Student: What is the target, and where does the binder sit on it?

Tutor: It is OsmC, an osmotically inducible protein from Thioalkalivibrio. The binder, a nanobody, sits on a site made mostly of loops, with neighbouring strands and helices contributing. All the structures and effects we discuss are computed predictions of that interface, not measurements.

Student: The target sequence is MANDSTRSLILGRDHDGNLAMRSADHSDKPGALGYDPLQHLAISLGSCLLEFCDRFLSRRGYPRAAELEVTWTFDARRCRVSTLQSELRLPINLEEGEQTSLERMLAQCPIHQALEGPLEVPTRVRLTHARRPAPA

The starting nanobody is QVKLQESGGGLVQPGESLTLSCAVSVRDFSESYFGWYRQAPGKQREMVASINDKGLERYLDSVKGRFTVSRDNTKNTVKLQMNSLKPEDTAIYYCNAVVYEDDRWGQYWGQGTQVTVSS

In silico complex, binder last:
Amino acid sequence: MANDSTRSLILGRDHDGNLAMRSADHSDKPGALGYDPLQHLAISLGSCLLEFCDRFLSRRGYPRAAELEVTWTFDARRCRVSTLQSELRLPINLEEGEQTSLERMLAQCPIHQALEGPLEVPTRVRLTHARRPAPA
Amino acid sequence: QVKLQESGGGLVQPGESLTLSCAVSVRDFSESYFGWYRQAPGKQREMVASINDKGLERYLDSVKGRFTVSRDNTKNTVKLQMNSLKPEDTAIYYCNAVVYEDDRWGQYWGQGTQVTVSS
């Protein structure tokens, strides 16, 4: 029987300002893009939160120095994510009141808002006529 | 290696001036972010002044108009000019840097220099 699991990944930015994976826990079944579906969920949340954090930082003349750890737990019995949480790490000393302002900025992240719901997520199945391509 | 070395602390009388200097050894000084912090006995460390990579300055309200932070990108030094010193300015003053090195941002501190303003 599969066991419950807790995995994390850490996102940041490189010197050029591009999104970078700092670390990621091992995945047994990565897809063609190099990550499994739950890692992609975490990357989506983390990159959105970093974008909003960077907006806050740039507005105030701070470096875009944040790193974001996303941690999730998987309930194997129920086959579902049971927790999904993030931790923003800044090597910057914020002034009084700025942490509260940053938290408000992060709350505007649309991925974070979508995950808190309510969100309708219908999935439709459409069967198509598939024809095997003739051999070349 | 990132290294920060403060100098210029000492004992002065109220109304006098001091200049603190921070010699910075980093890979990319011009793109780094610097600050001066202070800590008096029994108090939390507080930001006194900062200067970003574009020269934007920030100050603690109680030192505005008396203190000036500056950076010299050719000498790799950060300075804090402290004028009209008051006994309340007595503290250990620390140089702080936020630097991109080893593929990530990090925060670094000097060892501190004592400033004492006699009462």

I number each chain sequentially, without an antibody numbering scheme, and call the best design so far the parent sequence. What does Tyr33→Leu do in the binder's CDR1?

Tutor: It is predicted to impair binding. Tyr33 rests against the target's Tyr62 and Pro63, and with leucine the nanobody cannot be placed reliably. An aromatic ring may cover those two rings better in this background.

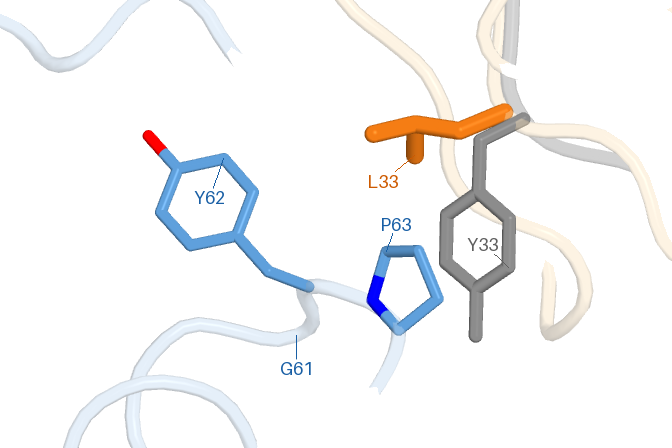
Tyr33→Leu beside target Gly61, Tyr62 and Pro63, with the old side chain gray, the new one orange and target residues blue. Dashes in these pictures mark polar contacts in a single prediction; only those that persist from model to model count as bonds in the text.

Student: What about Asp28→Leu/Tyr33→Ile/Leu56→Arg/Arg58→Ser, across CDR1 and CDR2?

Tutor: This candidate is predicted to impair binding severely, and its placement is uncertain. Binder Asp28 and Leu56 only graze the target, but Arg58 forms salt bridges with target Glu95 and Glu98 and a hydrogen bond to Tyr62. Short, neutral serine could hardly replace that network, though the Tyr33 ring is gone too, so the cause is unresolved.

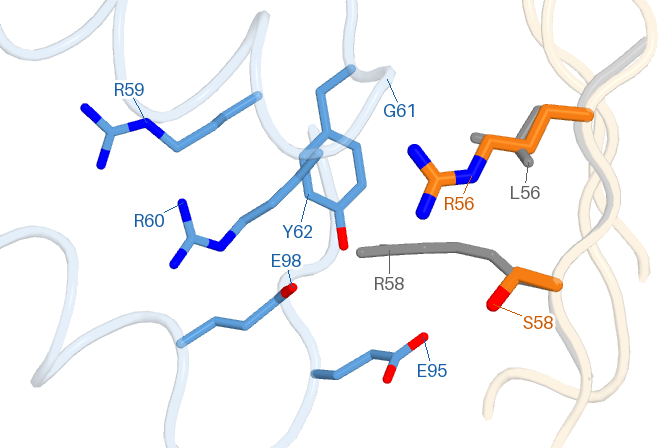
Arg58→Ser and Leu56→Arg, laid onto the parent's pose, near target Arg60, Tyr62, Glu95 and Glu98.

Student: And Trp105→Asn, in CDR3?

Tutor: A large impairment of binding is predicted. Trp105 lies against target Pro63 and Ala65 and hydrogen-bonds to the backbone of Arg64. The candidate has no dependable binding position, plausibly because a small polar amide cannot cover that nonpolar patch as the broad indole does.

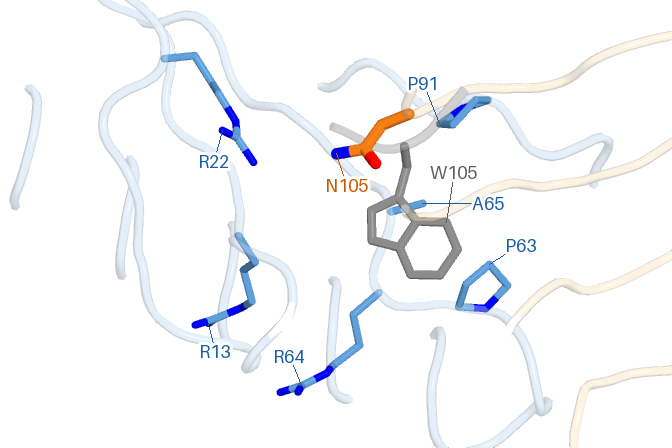
Trp105→Asn, laid onto the parent's pose, near target Pro63, Arg64 and Ala65.

Student: How does Tyr33→Arg fare?

Tutor: It is predicted to impair binding sharply, leaving the docking uncertain. A flexible, charged side chain replaces the ring against target Tyr62 and Pro63. The charge may be unwelcome on that largely nonpolar surface, with target Arg60 nearby.

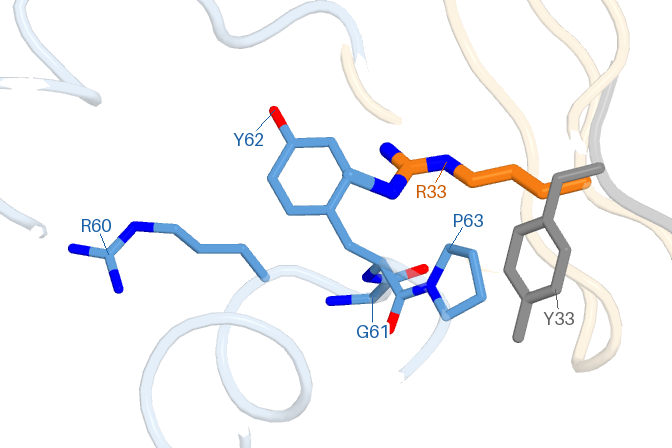
Tyr33→Arg beside target Arg60, Gly61, Tyr62 and Pro63.

Student: What does Gln107→Asn do in CDR3?

Tutor: It is predicted to improve binding. Like glutamine, asparagine touches target Pro91 and hydrogen-bonds to Asn93, but it adds a hydrogen bond to the Pro91 backbone. Binder Asn96 also gains a bond to target Asn93, while binder Arg58 loses its packing against target Tyr62. Being one carbon shorter seems to position the amide better along this loop. The candidate becomes the parent sequence.

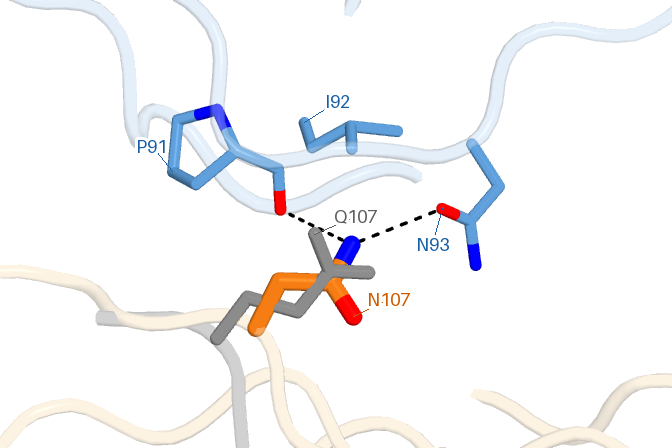
Gln107→Asn beside target Pro91, Ile92 and Asn93.

Student: What happens with Tyr33→Asn/Leu56→Tyr/Tyr100→Gly/Arg104→Val?

Tutor: Together they are predicted to impair binding heavily, and no clear arrangement emerges. Besides the ring at binder position 33, the candidate gives up Tyr100, which lies against target Asp14 and His15 and bonds to the His15 backbone. Valine also cannot keep Arg104's salt bridge to target Glu67. Any of these losses could matter.

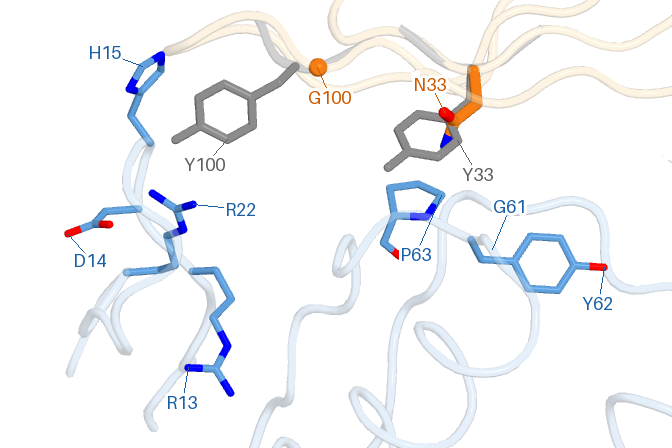
Tyr33→Asn and Tyr100→Gly, laid onto the parent's pose, near target Asp14, His15, Tyr62 and Pro63.

Student: And Tyr100→Lys/Asp103→Thr/Arg104→Tyr/Trp105→Phe, all in CDR3?

Tutor: The predicted result is greatly impaired binding, without a trustworthy placement. In the parent sequence, this stretch contacts target Asp14, His15, Arg22, Glu67, Pro63 and Ala65. Asp103 bonds to target Arg22 through its backbone, which threonine could do in principle. But lysine has no ring, tyrosine has no positive charge, and phenylalanine is smaller than tryptophan, so several contacts are at risk together.

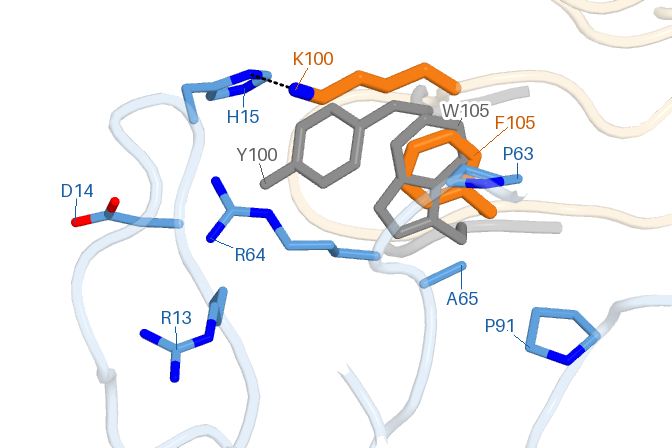
Trp105→Phe and Tyr100→Lys near target Asp14, His15, Pro63 and Ala65.

Student: What about Tyr33→Leu/Tyr100→Leu/Asp102→Asn?

Tutor: Binding is predicted to be strongly impaired. Leu33 keeps the contact with target Tyr62 and Pro63, and binder position 102 makes no lasting contact either way. Leu100, however, only brushes target His15, losing the packing on Asp14 and the backbone hydrogen bond. That is the most visible loss, and new packing of binder Arg104 against target Arg22 evidently does not compensate.

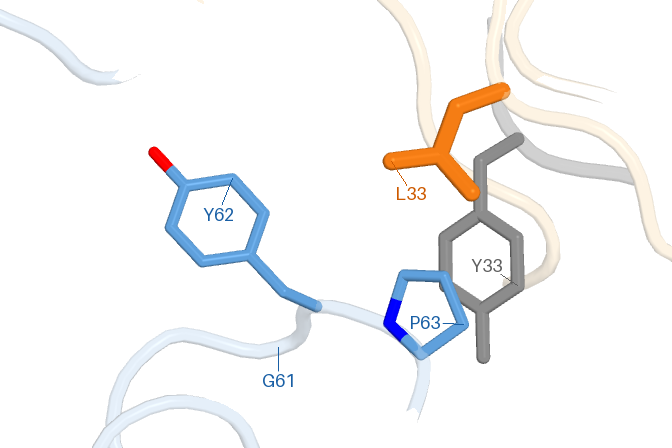
Tyr33→Leu beside target Gly61, Tyr62 and Pro63.

Student: How does Asp28→Thr/Tyr33→Leu/Gly55→Arg/Glu57→Thr compare?

Tutor: This combination is predicted to improve binding. Leucine takes over the packing on target Tyr62 and Pro63, while the other three positions have no persistent target contact before or after. Elsewhere, binder Glu31 gains a hydrogen bond to target His15, and binder Arg58 and Val98 gain packing against target Tyr62 and Ile92, respectively.

Leu33 alone was unfavorable in the starting nanobody, so its effect may depend on its surroundings. No single substitution can take the credit, and all four enter the parent sequence.

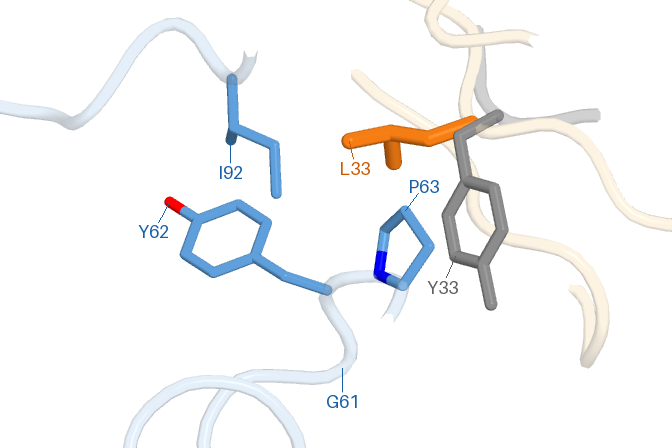
Tyr33→Leu near target Gly61, Tyr62, Pro63 and Ile92.

Student: What does Asp102→Asn do by itself?

Tutor: It is predicted to leave binding about the same. Neither side chain stays in touch with the target from this CDR3 position, so removing the charge appears to matter little. The parent sequence keeps aspartate.

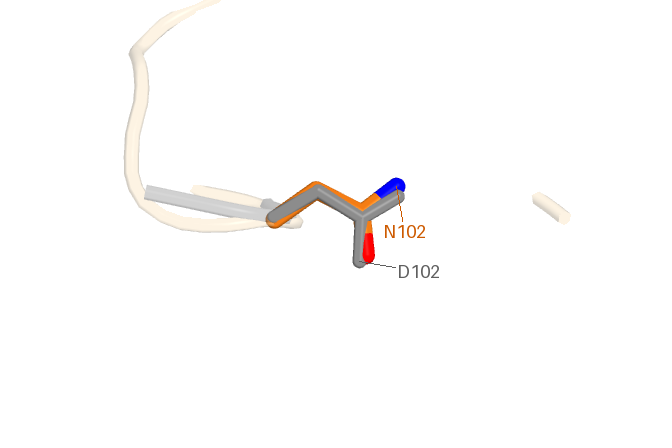
Asp102→Asn, with no target residue close enough to be drawn.

Student: And Leu33→Gly/Asn52→Leu/Tyr100→Ala?

Tutor: These are predicted to impair binding substantially. Gly33 scarcely reaches target Pro63, and Ala100 retains only packing on target His15. In CDR2, Leu52 lies against target Gly61, Tyr62 and Pro63, but its side chain cannot make Asn52's hydrogen bond to the Gly61 backbone.

Binder Glu31 also loses its bond to target His15, and binder Arg58 its salt bridge to target Glu95. New contacts from binder Val98 and Trp105 apparently fall short of replacing all this.

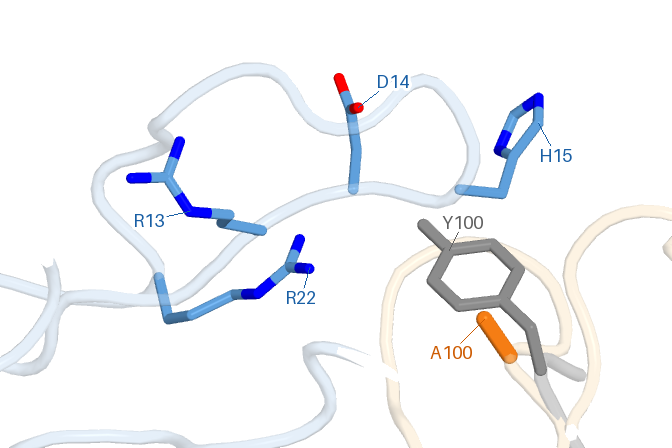
Tyr100→Ala near target Arg13, Asp14, His15 and Arg22.

Student: What comes of Thr28→Leu/Asn52→Ser/Arg104→His/Asn107→Val?

Tutor: Here the prediction is severely impaired binding, with the nanobody's position unresolved. Thr28 has no regular target contact, but the other three make polar ones. Serine may be too short for the target's Gly61 backbone, and mostly neutral histidine is a poor partner for its Glu67. Valine has no amide for target Pro91 and Asn93. Their separate effects are unknown.

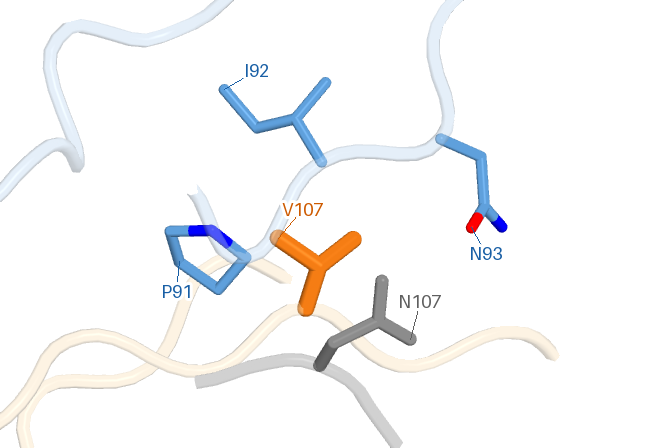
Asn107→Val beside target Pro91, Ile92 and Asn93.

Student: What about Thr28→Asp/Leu33→Tyr/Tyr100→Phe/Asn107→Gln?

Tutor: It is predicted to impair binding by a wide margin. Three substitutions restore starting residues: Asp28 stays clear of the target, Tyr33 covers target Tyr62 and Pro63, and Gln107 loses the bond to the target's Pro91 backbone. Phe100 still lies against target Asp14 and His15, but the hydrogen bond to the His15 backbone disappears.

Binder Glu31, Asn96 and Val98 lose contacts too. The tyrosine hydroxyl probably matters, although this candidate does not isolate it.

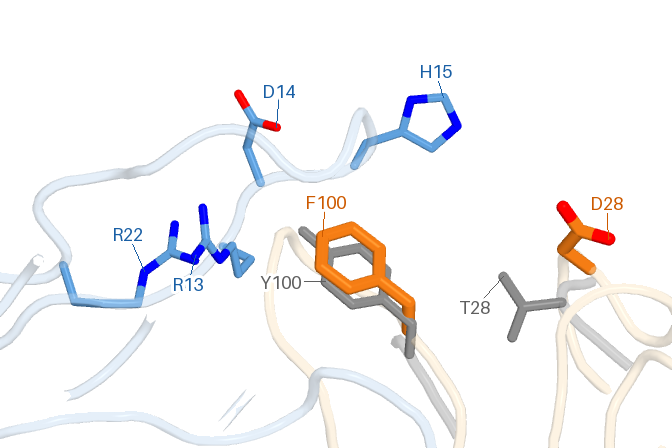
Tyr100→Phe and Thr28→Asp, with target Arg13, Asp14, His15 and Arg22.

Student: And Phe34→Val/Leu56→Glu/Asp102→Asn?

Tutor: This set is predicted to improve binding, and it becomes the parent sequence. The contacts do not explain why. Binder positions 34 and 102 make no sustained target contact, and Glu56 skims target Gly61 just as leucine does. Since Asp102→Asn was neutral alone, the gain presumably involves the other substitutions.

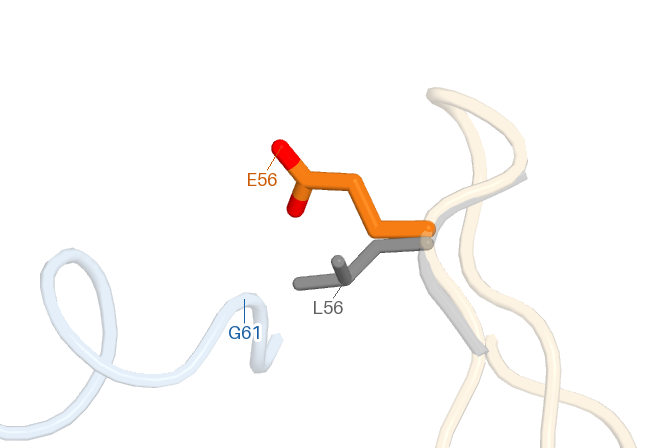
Leu56→Glu beside target Gly61.

Student: What does Asn96→Gln do at the base of CDR3?

Tutor: The longer amide is predicted to impair binding. Asn96 hydrogen-bonds to target Asn93, whereas Gln96 hardly meets it, and the binder's framework Trp109 loses its packing on that same residue. As at binder position 107, an extra carbon seems to spoil the geometry.

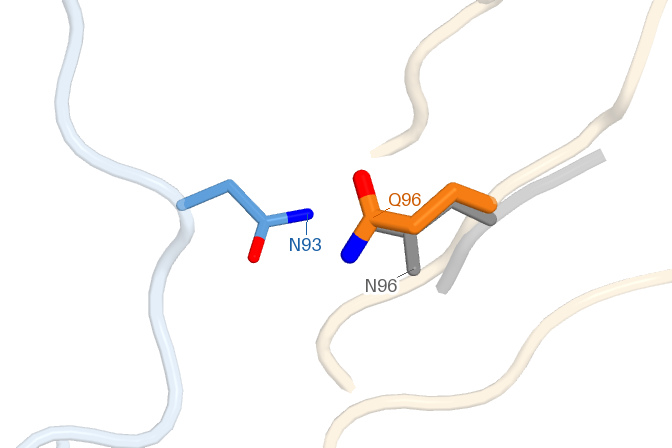
Asn96→Gln beside target Asn93.

Student: How about Asn96→Arg/Tyr100→Leu/Asn107→Arg?

Tutor: A steep impairment of binding is predicted, and the complex cannot be modelled with confidence. Two long, charged side chains replace the compact amides bonding to target Asn93 and the Pro91 backbone, and they may crowd that loop. Leu100 also lacks the ring and hydroxyl that tyrosine offers target Asp14 and His15.

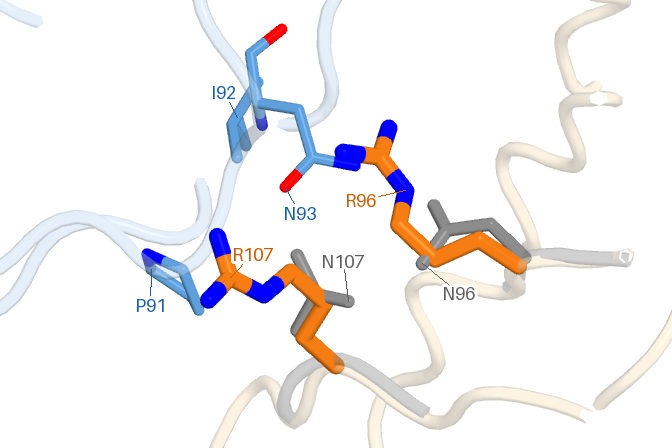
Asn107→Arg and Asn96→Arg, laid onto the parent's pose, near target Pro91, Ile92 and Asn93.

Student: Which design is best overall?

Tutor: The one combining Gln107→Asn, Asp28→Thr/Tyr33→Leu/Gly55→Arg/Glu57→Thr and Phe34→Val/Leu56→Glu/Asp102→Asn. It is predicted to bind far better than the starting nanobody, with a confidently modelled interface.

Its sequence is QVKLQESGGGLVQPGESLTLSCAVSVRTFSESLVGWYRQAPGKQREMVASINDKRETRYLDSVKGRFTVSRDNTKNTVKLQMNSLKPEDTAIYYCNAVVYENDRWGNYWGQGTQVTVSS

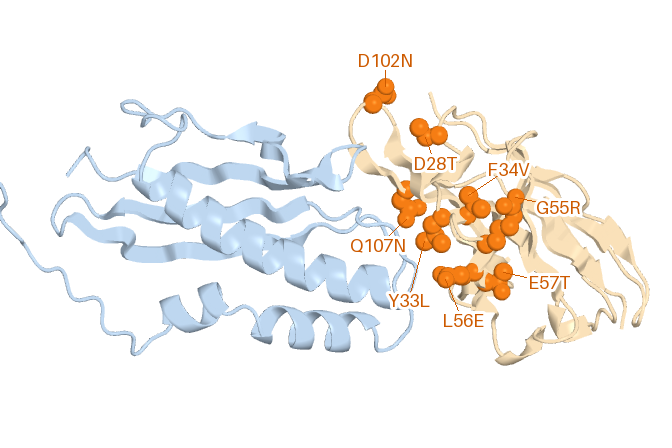
The whole final complex, with the target pale blue, the binder pale orange and side chains that differ from the start as orange spheres.

Student: So what does this target want from a binder?

Tutor: The predictions favor short amides at binder positions 96 and 107, bonding to target Asn93 and the Pro91 backbone, with framework Tyr37 and Trp109 also meeting Asn93. They favor Trp105 over target Pro63 and Ala65, and a sizeable hydrophobic side chain at binder position 33 against target Tyr62 and Pro63, with leucine's success depending on context.

Other contacts look worth keeping, though they were only changed in combination. Binder Tyr100 supplies a ring and a hydrogen bond at target Asp14 and His15, and binder Asn52 bonds to the target's Gly61 backbone. Binder Arg58 pairs with target Glu95 and Glu98, and binder Arg104 with target Glu67.

The predictions argue against lengthening the two amides, putting arginine at binder position 33, swapping Trp105 for a small polar residue, or replacing several of these contact residues at once.